Scientist: Which surface of the target, a bacterial KaiC-like domain-containing protein, does this nanobody cover?

The target sequence is: MNNINEKLAQMSGGEVIAIDVPADGIMRANVEIIKNLHAQGYVGVYIALSKNYQELAQIFDYAGIDKTKLYIVDGISNVYGSALSKLPNVKYVDSPSAIKTIDGAVKDFLDTIQGDKKFVLLDSATVLLLYNSFEQVVSLCGMLSERAKKDRSVCIIMSLFLGVPNKKMSEGLVAVVDEFVSFS

The starting binder is: QVQLVESGGGLVQAGGSLRLSCAASGFTVRIAANHWYRQAPGKEREWVAAIYADGGRTHYADSVKGRFTISRDNAKNTVYLQMNSLKPEDTAVYYCNVLRLTPSGLIEYYWGQGTQVTVSA

Backbone model:
């Protein structure tokens, strides 16, 4: 926790960071990350794969998060058959398995954000494993990482729980992230 | 308590078919990633097939694609592996494997005890 706040404070653009979080702490960590980056003047794209926009909006309101500084790629509402809100800051994709469509929606929102302080928060790489092969998860993470490499105004934050041992995923993620940070 | 019990293995001649079952208890297979793995004597365990949580999207190892079909029966809480056109190199112990997210948000990873498949020339 303290290490992540220090790392976030040191960000200057283009970083790709994986954050290892206990599974029951992922949402608390994501809220803290958003609040920290908003305080630094970042505007974000949140890739929502475990909770849909309706659930997230309630959490963000309770936490005092300014939703005008956050765009949502909702990858789970269609899987559950949930009612979809037609909002300009929310895009819906068919499922967490639609990795190219997720990346495309992220690009569209990043192009909308004005300024040079942008972030993408993937919630979470671990939930992707319920819907994708290990190679497909690494592929999406790689596509997001390439965005930060090509546009230094963009930082990528990936939350995950490494408690599930998978050597191929760990090795693949080492190749695409700049740093792993533990959050406790 | 989570349990995975494989069944349906046996001895079959090359070109034959078998259907493996993985009966799950203690969780719902619909919301999990379900896999089959196999291990031949003296070899590392290799991935065979997966059926994912998003309405049954499937994925196969190249060595079995077109011959094996993974499926899920949510009413019986059971995952199947239909194995057609069997070859001697398919001989192995077959394991079902589950990755799931608990209601409390924990990721858990379980193995069955395995079922033997033997394909004679």
């Amino acid at each position: 926790m303290n290490n992540i706040n220090e790392k976030l404070a040191q960000m200057s653009g283009g970083e790709v960071i994986a954050i290892d979080v206990p599974a029951d702490g992922i949402m608390r960590a994501n809220v803290e990350i958003i609040k920290n980056l908003h305080a630094q003047g970042y505007v974000g794209v949140y890739i929502a794969l475990s909770k849909n926009y309706q659930e997230l909006a309630q959490i963000f309101d309770y936490a005092g998060i300014d939703k005008t500084k956050l765009y949502i790629v909702d990858g789970i509402s269609n899987v559950y058959g949930s009612a979809l809100s037609k909002l300009p800051n929310v895009k819906y994709v068919d499922s967490p398995s639609a990795i190219k469509t997720i990346d495309g929606a992220v690009k569209d929102f990043l192009d909308t954000i004005q300024g040079d302080k942008k972030f993408v928060l993937l919630d979470s790489a671990t939930v992707l494993l319920l819907y994708n092969s290990f190679e497909q998860v690494v592929s999406l993470c790689g596509m997001l990482s390439e965005r930060a490499k090509k546009d230094r105004s963009v930082c990528i934050i990936m939350s995950l729980f490494l408690g599930v041992p998978n050597k191929k995923m760990s090795e693949g993620l080492v190749a695409v992230v700049d740093e792993f940070v533990s959050f406790s | 308590q989570v349990q995975l019990v494989e069944s349906g293995g046996g001895l079959v001649q090359a070109g034959g078919s078998l259907r493996l079952s993985c009966a799950a208890s203690g969780f719902t297979v619909r919301i999990a990633a379900n896999h089959w793995y196999r291990q031949a004597p003296g070899k590392e365990r290799e991935w065979v097939a997966a059926i994912y949580a998003d309405g049954g999207r499937t994925h196969y190892a190249d060595s079995v694609k077109g011959r094996f079909t993974i499926s899920r029966d949510n009413a019986k809480n059971t995952v199947y592996l239909q194995m057609n056109s069997l070859k001697p190199e398919d001989t192995a112990v077959y394991y079902c494997n589950v990755l799931r997210l608990t209601p409390s948000g924990l990721i858990e990873y379980y193995w069955g005890q395995g079922t033997q498949v033997t394909v004679s020339a």

Colleague: It covers a patch of helix and loop around target Leu130 and Tyr131, using all three of its binding loops, the CDRs. Numbering runs sequentially along each chain, with no antibody scheme. All structures and binding effects here are computed, and would need experiments to confirm them.

Scientist: What does Tyr52Gly do in the binder's CDR2?

Colleague: It is predicted to weaken binding greatly. Tyr52 lies against target Leu130, Tyr131 and Asn132 and hydrogen-bonds to the backbone of Ser133. Glycine has no side chain to do either job, which may be why the mutant has no reliable modelled placement.

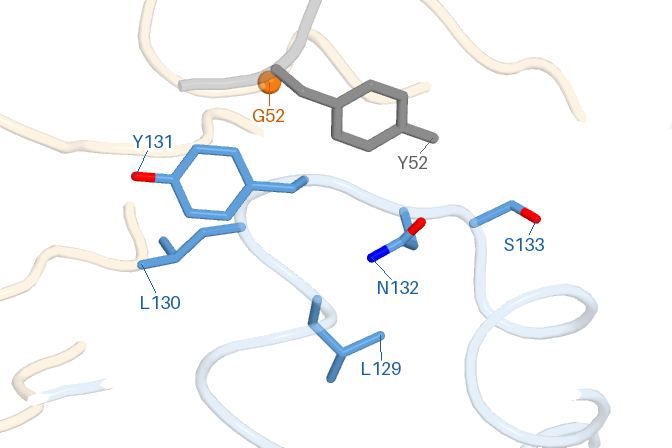
Tyr52Gly beside target Leu129 to Ser133, with the old side chain gray, the new residue orange and the target blue. Each close-up shows one of several predicted models, with close polar atoms joined by dashes; the discussion ignores those that don't recur across predictions.

Scientist: And Tyr52Arg/Leu106Phe?

Colleague: Predicted affinity falls sharply. Leu106, in CDR3, only grazes target Ala23 and Asp24, and the new contacts are too uncertain to describe. Flexible, charged arginine may be a poor substitute for the Tyr52 ring, but either substitution could be responsible.

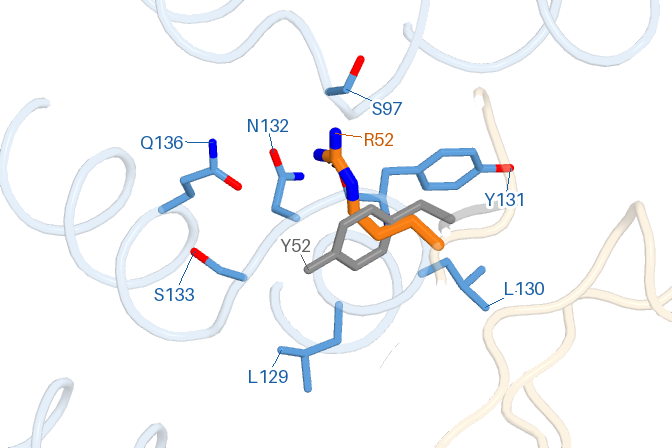
Tyr52Arg with target Ser97, Leu129 to Ser133 and Gln136.

Scientist: What about Arg57Gln/Leu101Tyr?

Colleague: That pair is expected to hurt binding badly. Originally, CDR2's Arg57 hydrogen-bonds to the backbone of target Tyr131, and CDR3's Leu101 rests on target Leu130. The larger tyrosine might crowd the interface, though no dependable arrangement emerges to show it.

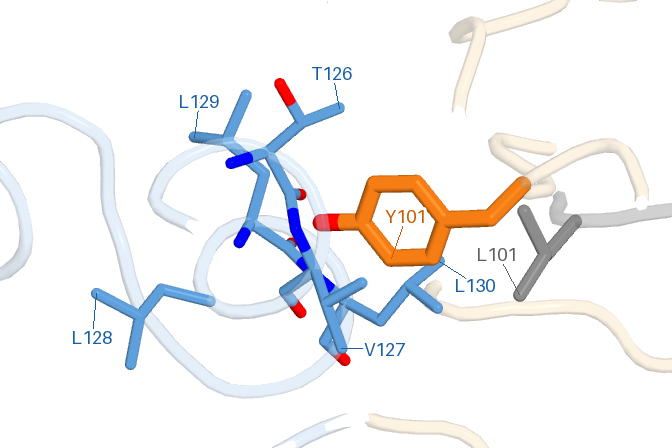
Leu101Tyr laid onto the earlier design's pose, beside target Thr126 to Leu130.

Scientist: How does Asp54Ser/Leu101Thr fare?

Colleague: Predicted affinity decreases. Asp54, in CDR2, hydrogen-bonds to target Ser95 and Ser97 and touches Tyr131. Serine may not reach those partners, and threonine offers target Leu130 less nonpolar surface than leucine does. Both ideas are tentative, since the mutant's position is uncertain.

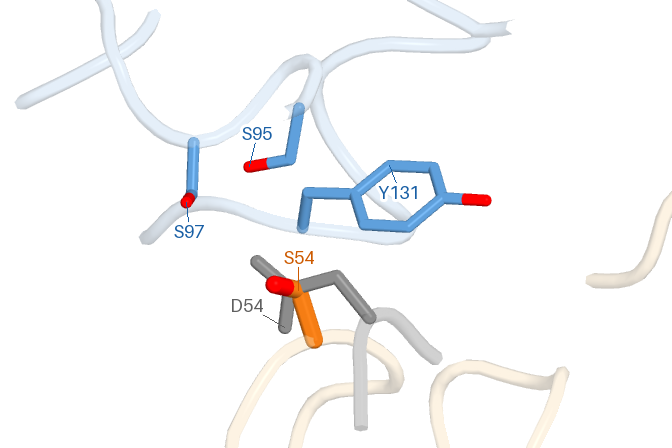
Asp54Ser with target Ser95, Ser97 and Tyr131.

Scientist: What happens with Gly105Ser/Leu106Tyr in CDR3?

Colleague: It is predicted to strengthen binding and becomes the best design so far. Gly105 has no lasting contact, whereas serine touches and hydrogen-bonds to target Lys51. Tyr106 settles against target Asp24, which leucine only brushes, and binder Ile107 gains a backbone-to-backbone hydrogen bond with target Ala23. Together the substitutions seem to seat the loop more snugly, and both carry forward.

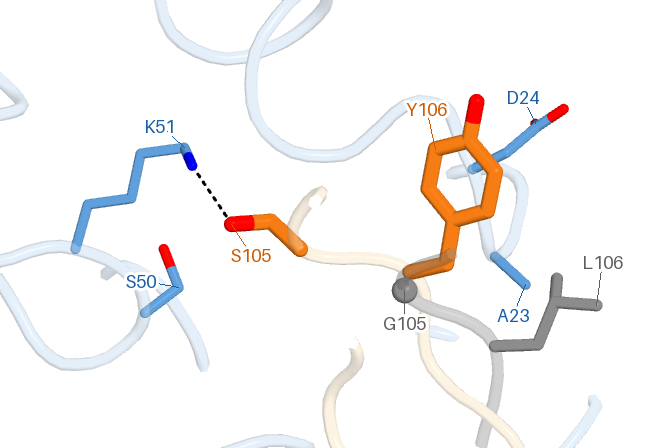
Gly105Ser/Leu106Tyr with target Ala23, Asp24, Ser50 and Lys51.

Scientist: On that background, what does Tyr109Glu do?

Colleague: It is predicted to diminish binding. This CDR3 tyrosine covers target Val164 and Pro165, while glutamate keeps only Pro165. Despite some new packing elsewhere, binder Glu44 loses its salt bridge to target Lys167, and binder Leu99 leaves target Leu129 and Leu130. A charged side chain may suit this nonpolar spot less well, at least on this background.

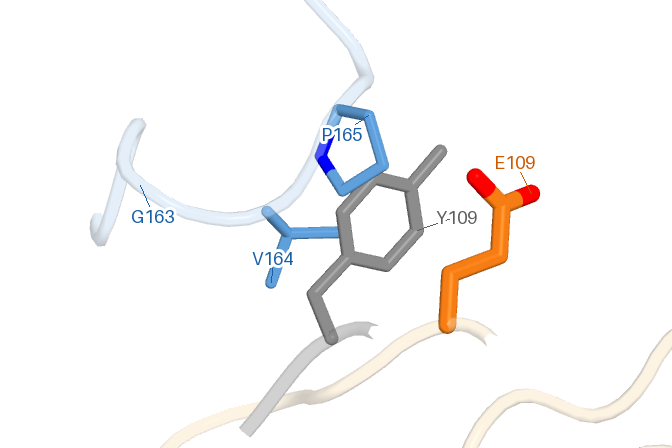
Tyr109Glu beside target Gly163, Val164 and Pro165.

Scientist: And Tyr52His?

Colleague: Predicted affinity falls. Histidine still meets target Leu130, Tyr131 and Asn132, but gives up Ser133 and hydrogen-bonds to the Leu129 backbone instead. CDR3 also loses its hydrogen bonds to target Lys51 and Ala23. The smaller ring apparently does only part of tyrosine's job.

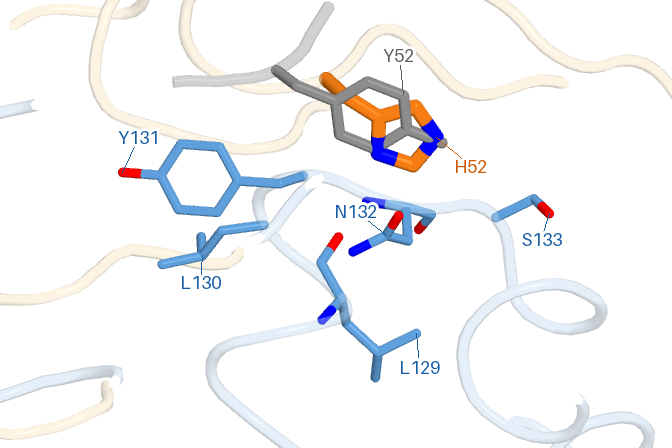
Tyr52His with target Leu129 to Ser133.

Scientist: What about Ala33Asn, in CDR1?

Colleague: It is expected to hurt binding severely. Alanine's methyl group sits against target Leu130, and with asparagine no trustworthy complex emerges. A larger, polar group probably fits poorly against that leucine.

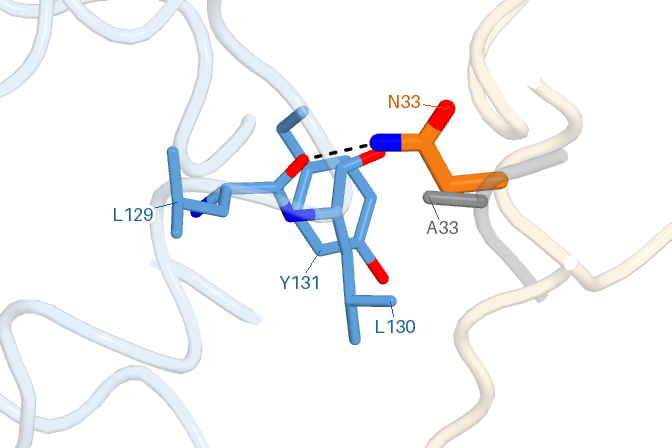
Ala33Asn beside target Leu129, Leu130 and Tyr131.

Scientist: How does Gly55Asp/Tyr109Glu compare?

Colleague: Predicted affinity rises, making this the best design so far, with both substitutions kept. In CDR2, Asp55 hydrogen-bonds to target Ser97 where glycine has no stable partner, while Glu109 merely skims target Pro165. Binder Arg30 gains a hydrogen bond to the backbone of target Val79, and binder Ile31 and Ala53 gain packing against target Tyr80 and Leu130, respectively. The cost is the salt bridge to target Lys167 and the hydrogen bonds to target Ser133 and Ser95. Since Tyr109Glu alone is unfavorable, Asp55 probably drives the gain, perhaps by shifting how the binder sits.

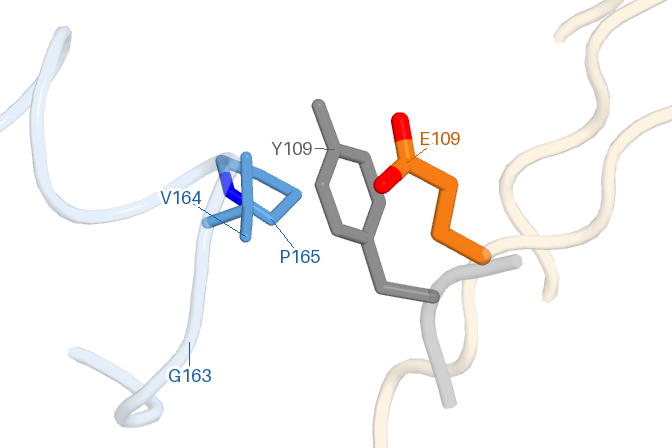
Tyr109Glu with target Gly163 to Pro165.

Scientist: From there, what does Asp54Asn/Leu99Pro do?

Colleague: Predicted affinity decreases steeply, and the contacts do not explain it. Asn54 touches target Val79 and Tyr131 just as aspartate does, and Pro99, in CDR3, meets target Leu130 more fully than leucine now does. Proline might strain the loop, or the lost charge might matter.

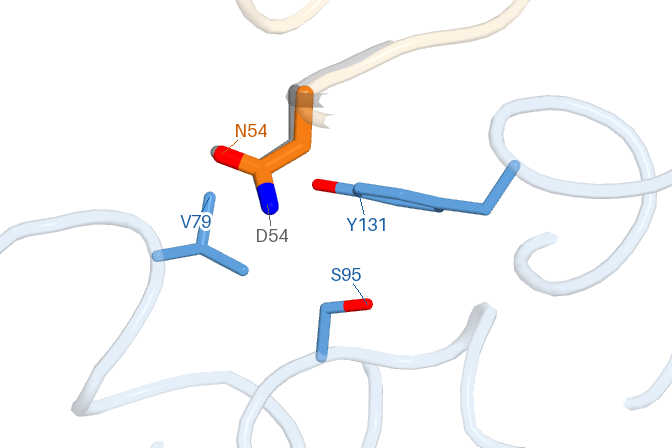
Asp54Asn with target Val79, Ser95 and Tyr131.

Scientist: And Arg30Leu/Ile107Trp?

Colleague: This mutant is predicted to weaken binding greatly, and cannot be placed with confidence. Ile107 nestles among target Thr126, Val127, Leu130 and Phe161, where tryptophan may be too bulky. Leucine's side chain also cannot replace the hydrogen bond from Arg30 to target Val79, so both could contribute.

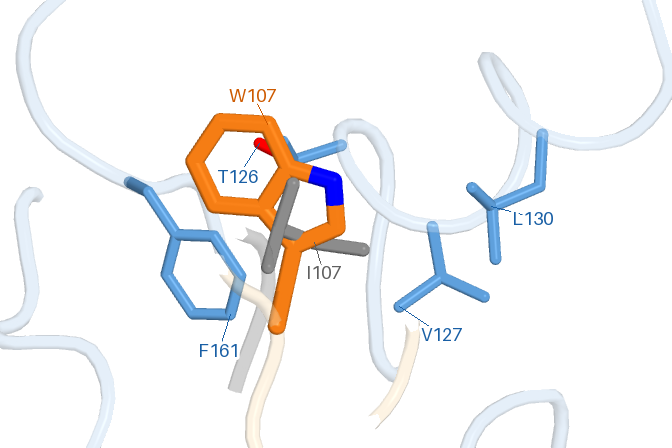
Ile107Trp among target Thr126, Val127, Leu130 and Phe161.

Scientist: What comes of Ala33Glu/Asp54Val?

Colleague: It is predicted to diminish binding drastically. Ala33 contacts target Leu130, and Asp54 contacts target Val79 and Tyr131, but their replacements have no clear position. Burying glutamate's charge against leucine would be costly, which fits the Ala33Asn result, although valine may share the blame.

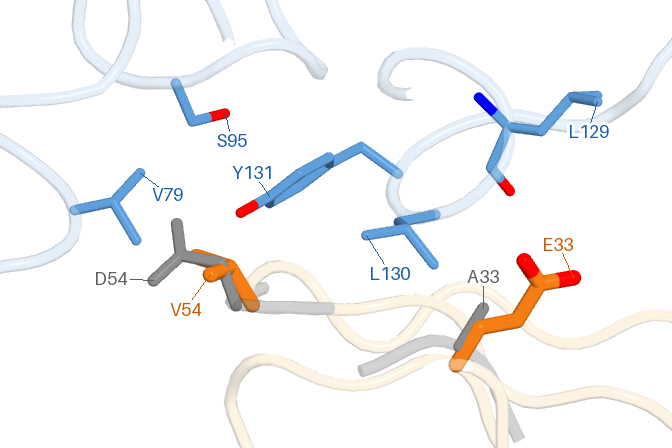
Ala33Glu/Asp54Val with target Val79, Ser95 and Leu129 to Tyr131.

Scientist: What about Asp55Asn/Leu101Gly?

Colleague: Predicted affinity falls a long way. Asn55 loses aspartate's hydrogen bond to target Ser97. Leu101 by now leans on target Ser50, while glycine only brushes target Leu130. CDR3 picks up other contacts, but binder Arg30 and Arg57 lose hydrogen bonds. A weaker hydrogen-bond acceptor and a looser loop are both plausible causes.

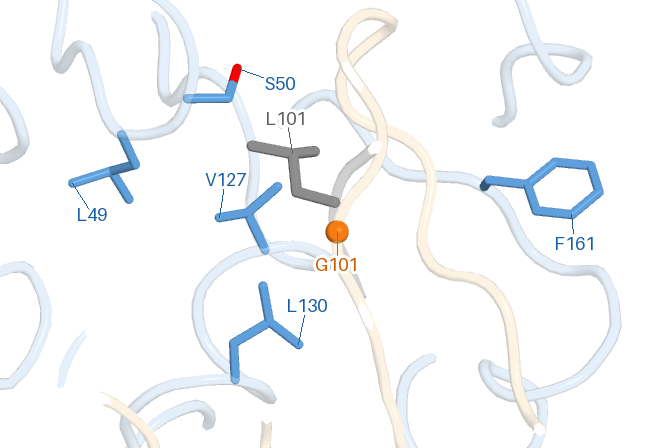
Leu101Gly with target Leu49, Ser50, Val127, Leu130 and Phe161.

Scientist: How does Arg30Ser/Arg57Gln do?

Colleague: It is expected to hurt binding. Ser30 loses the hydrogen bond to the backbone of target Val79. Gln57 preserves arginine's bonds to target Gln136 and the Tyr131 backbone, but drops the one to Asn132. The arginines' long reach seems useful, though their effects cannot be separated here.

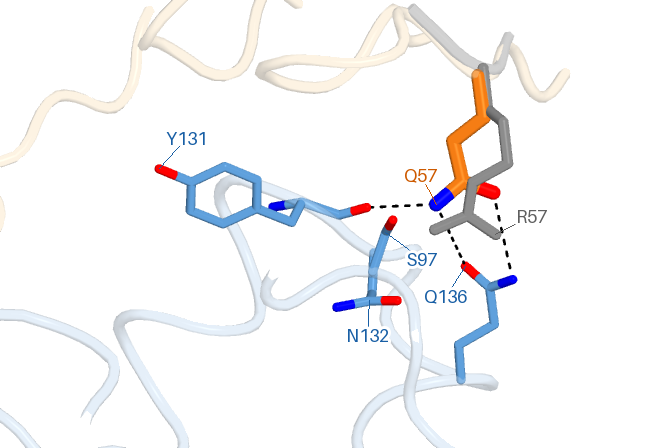
Arg57Gln with target Ser97, Tyr131, Asn132 and Gln136.

Scientist: And Ala32Gly, in CDR1?

Colleague: Predicted affinity decreases sharply. Ala32 has only a glancing contact with target Leu130, glycine has no consistent one, and binder Leu101 comes away from target Ser50. That hardly accounts for so large an effect. Glycine's flexibility may unsettle the loop that positions binder Ala33.

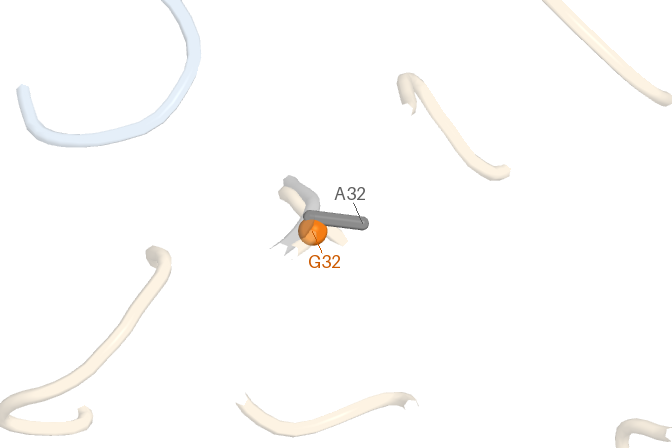
Ala32Gly, with no target residue near enough to be drawn.

Scientist: What does Ile107Val do?

Colleague: It is predicted to boost binding, and is kept. Valine retains isoleucine's contacts with target Thr126, Val127, Leu130 and Phe161 and adds Val164, while binder Leu99 regains its packing against target Leu130. A branched side chain one carbon smaller may let CDR3 settle closer to this largely hydrophobic patch.

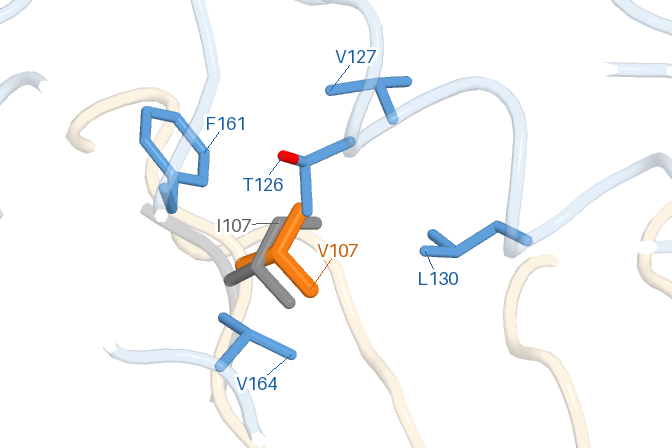
Ile107Val among target Thr126, Val127, Leu130, Phe161 and Val164.

Scientist: Which design is best overall?

Colleague: The one carrying Gly55Asp/Gly105Ser/Leu106Tyr/Ile107Val/Tyr109Glu. Its predicted affinity is far above that of the starting binder, and its interface is modelled with confidence.

Its sequence is: QVQLVESGGGLVQAGGSLRLSCAASGFTVRIAANHWYRQAPGKEREWVAAIYADDGRTHYADSVKGRFTISRDNAKNTVYLQMNSLKPEDTAVYYCNVLRLTPSSYVEEYWGQGTQVTVSA

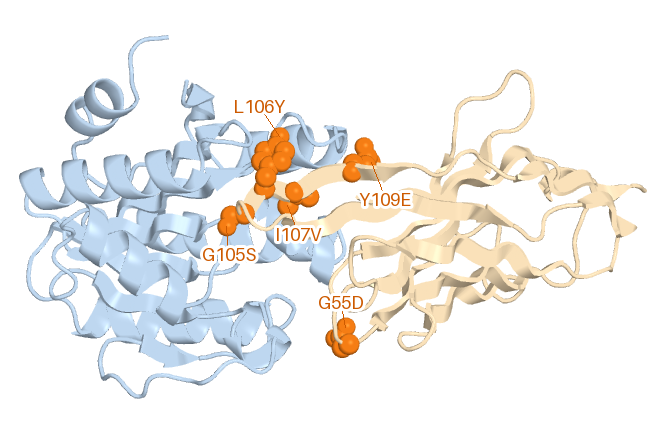
The final complex, with the target pale blue, the binder pale orange and side chains that differ from the start as orange spheres.

Scientist: So what does this target want from a binder?

Colleague: The predictions favor a close fit around target Leu130 and Tyr131. On the binder, that means a small Ala33, the Tyr52 ring, a backbone hydrogen bond from Ala53 and a nonpolar Leu99. Compact, hydrophobic Val107 suits the neighboring patch, with Leu101 against target Ser50 and Tyr106 over target Pro22, Ala23 and Phe161.

Around that center, they favor long hydrogen-bond donors at binder positions 30 and 57, aspartates at 54 and 55, and Ser105 alongside Tyr106. Much of that evidence comes from paired substitutions, and the hydrogen bonds first made by Asp55 and Ser105 are not evident in the final interface. Glu109 is supported only together with Asp55.

They argue against replacing binder Tyr52, putting larger polar groups at 33 or introducing glycine at 32. Less certainly, they also discourage proline at 99, glycine or tyrosine at 101, and tryptophan at 107.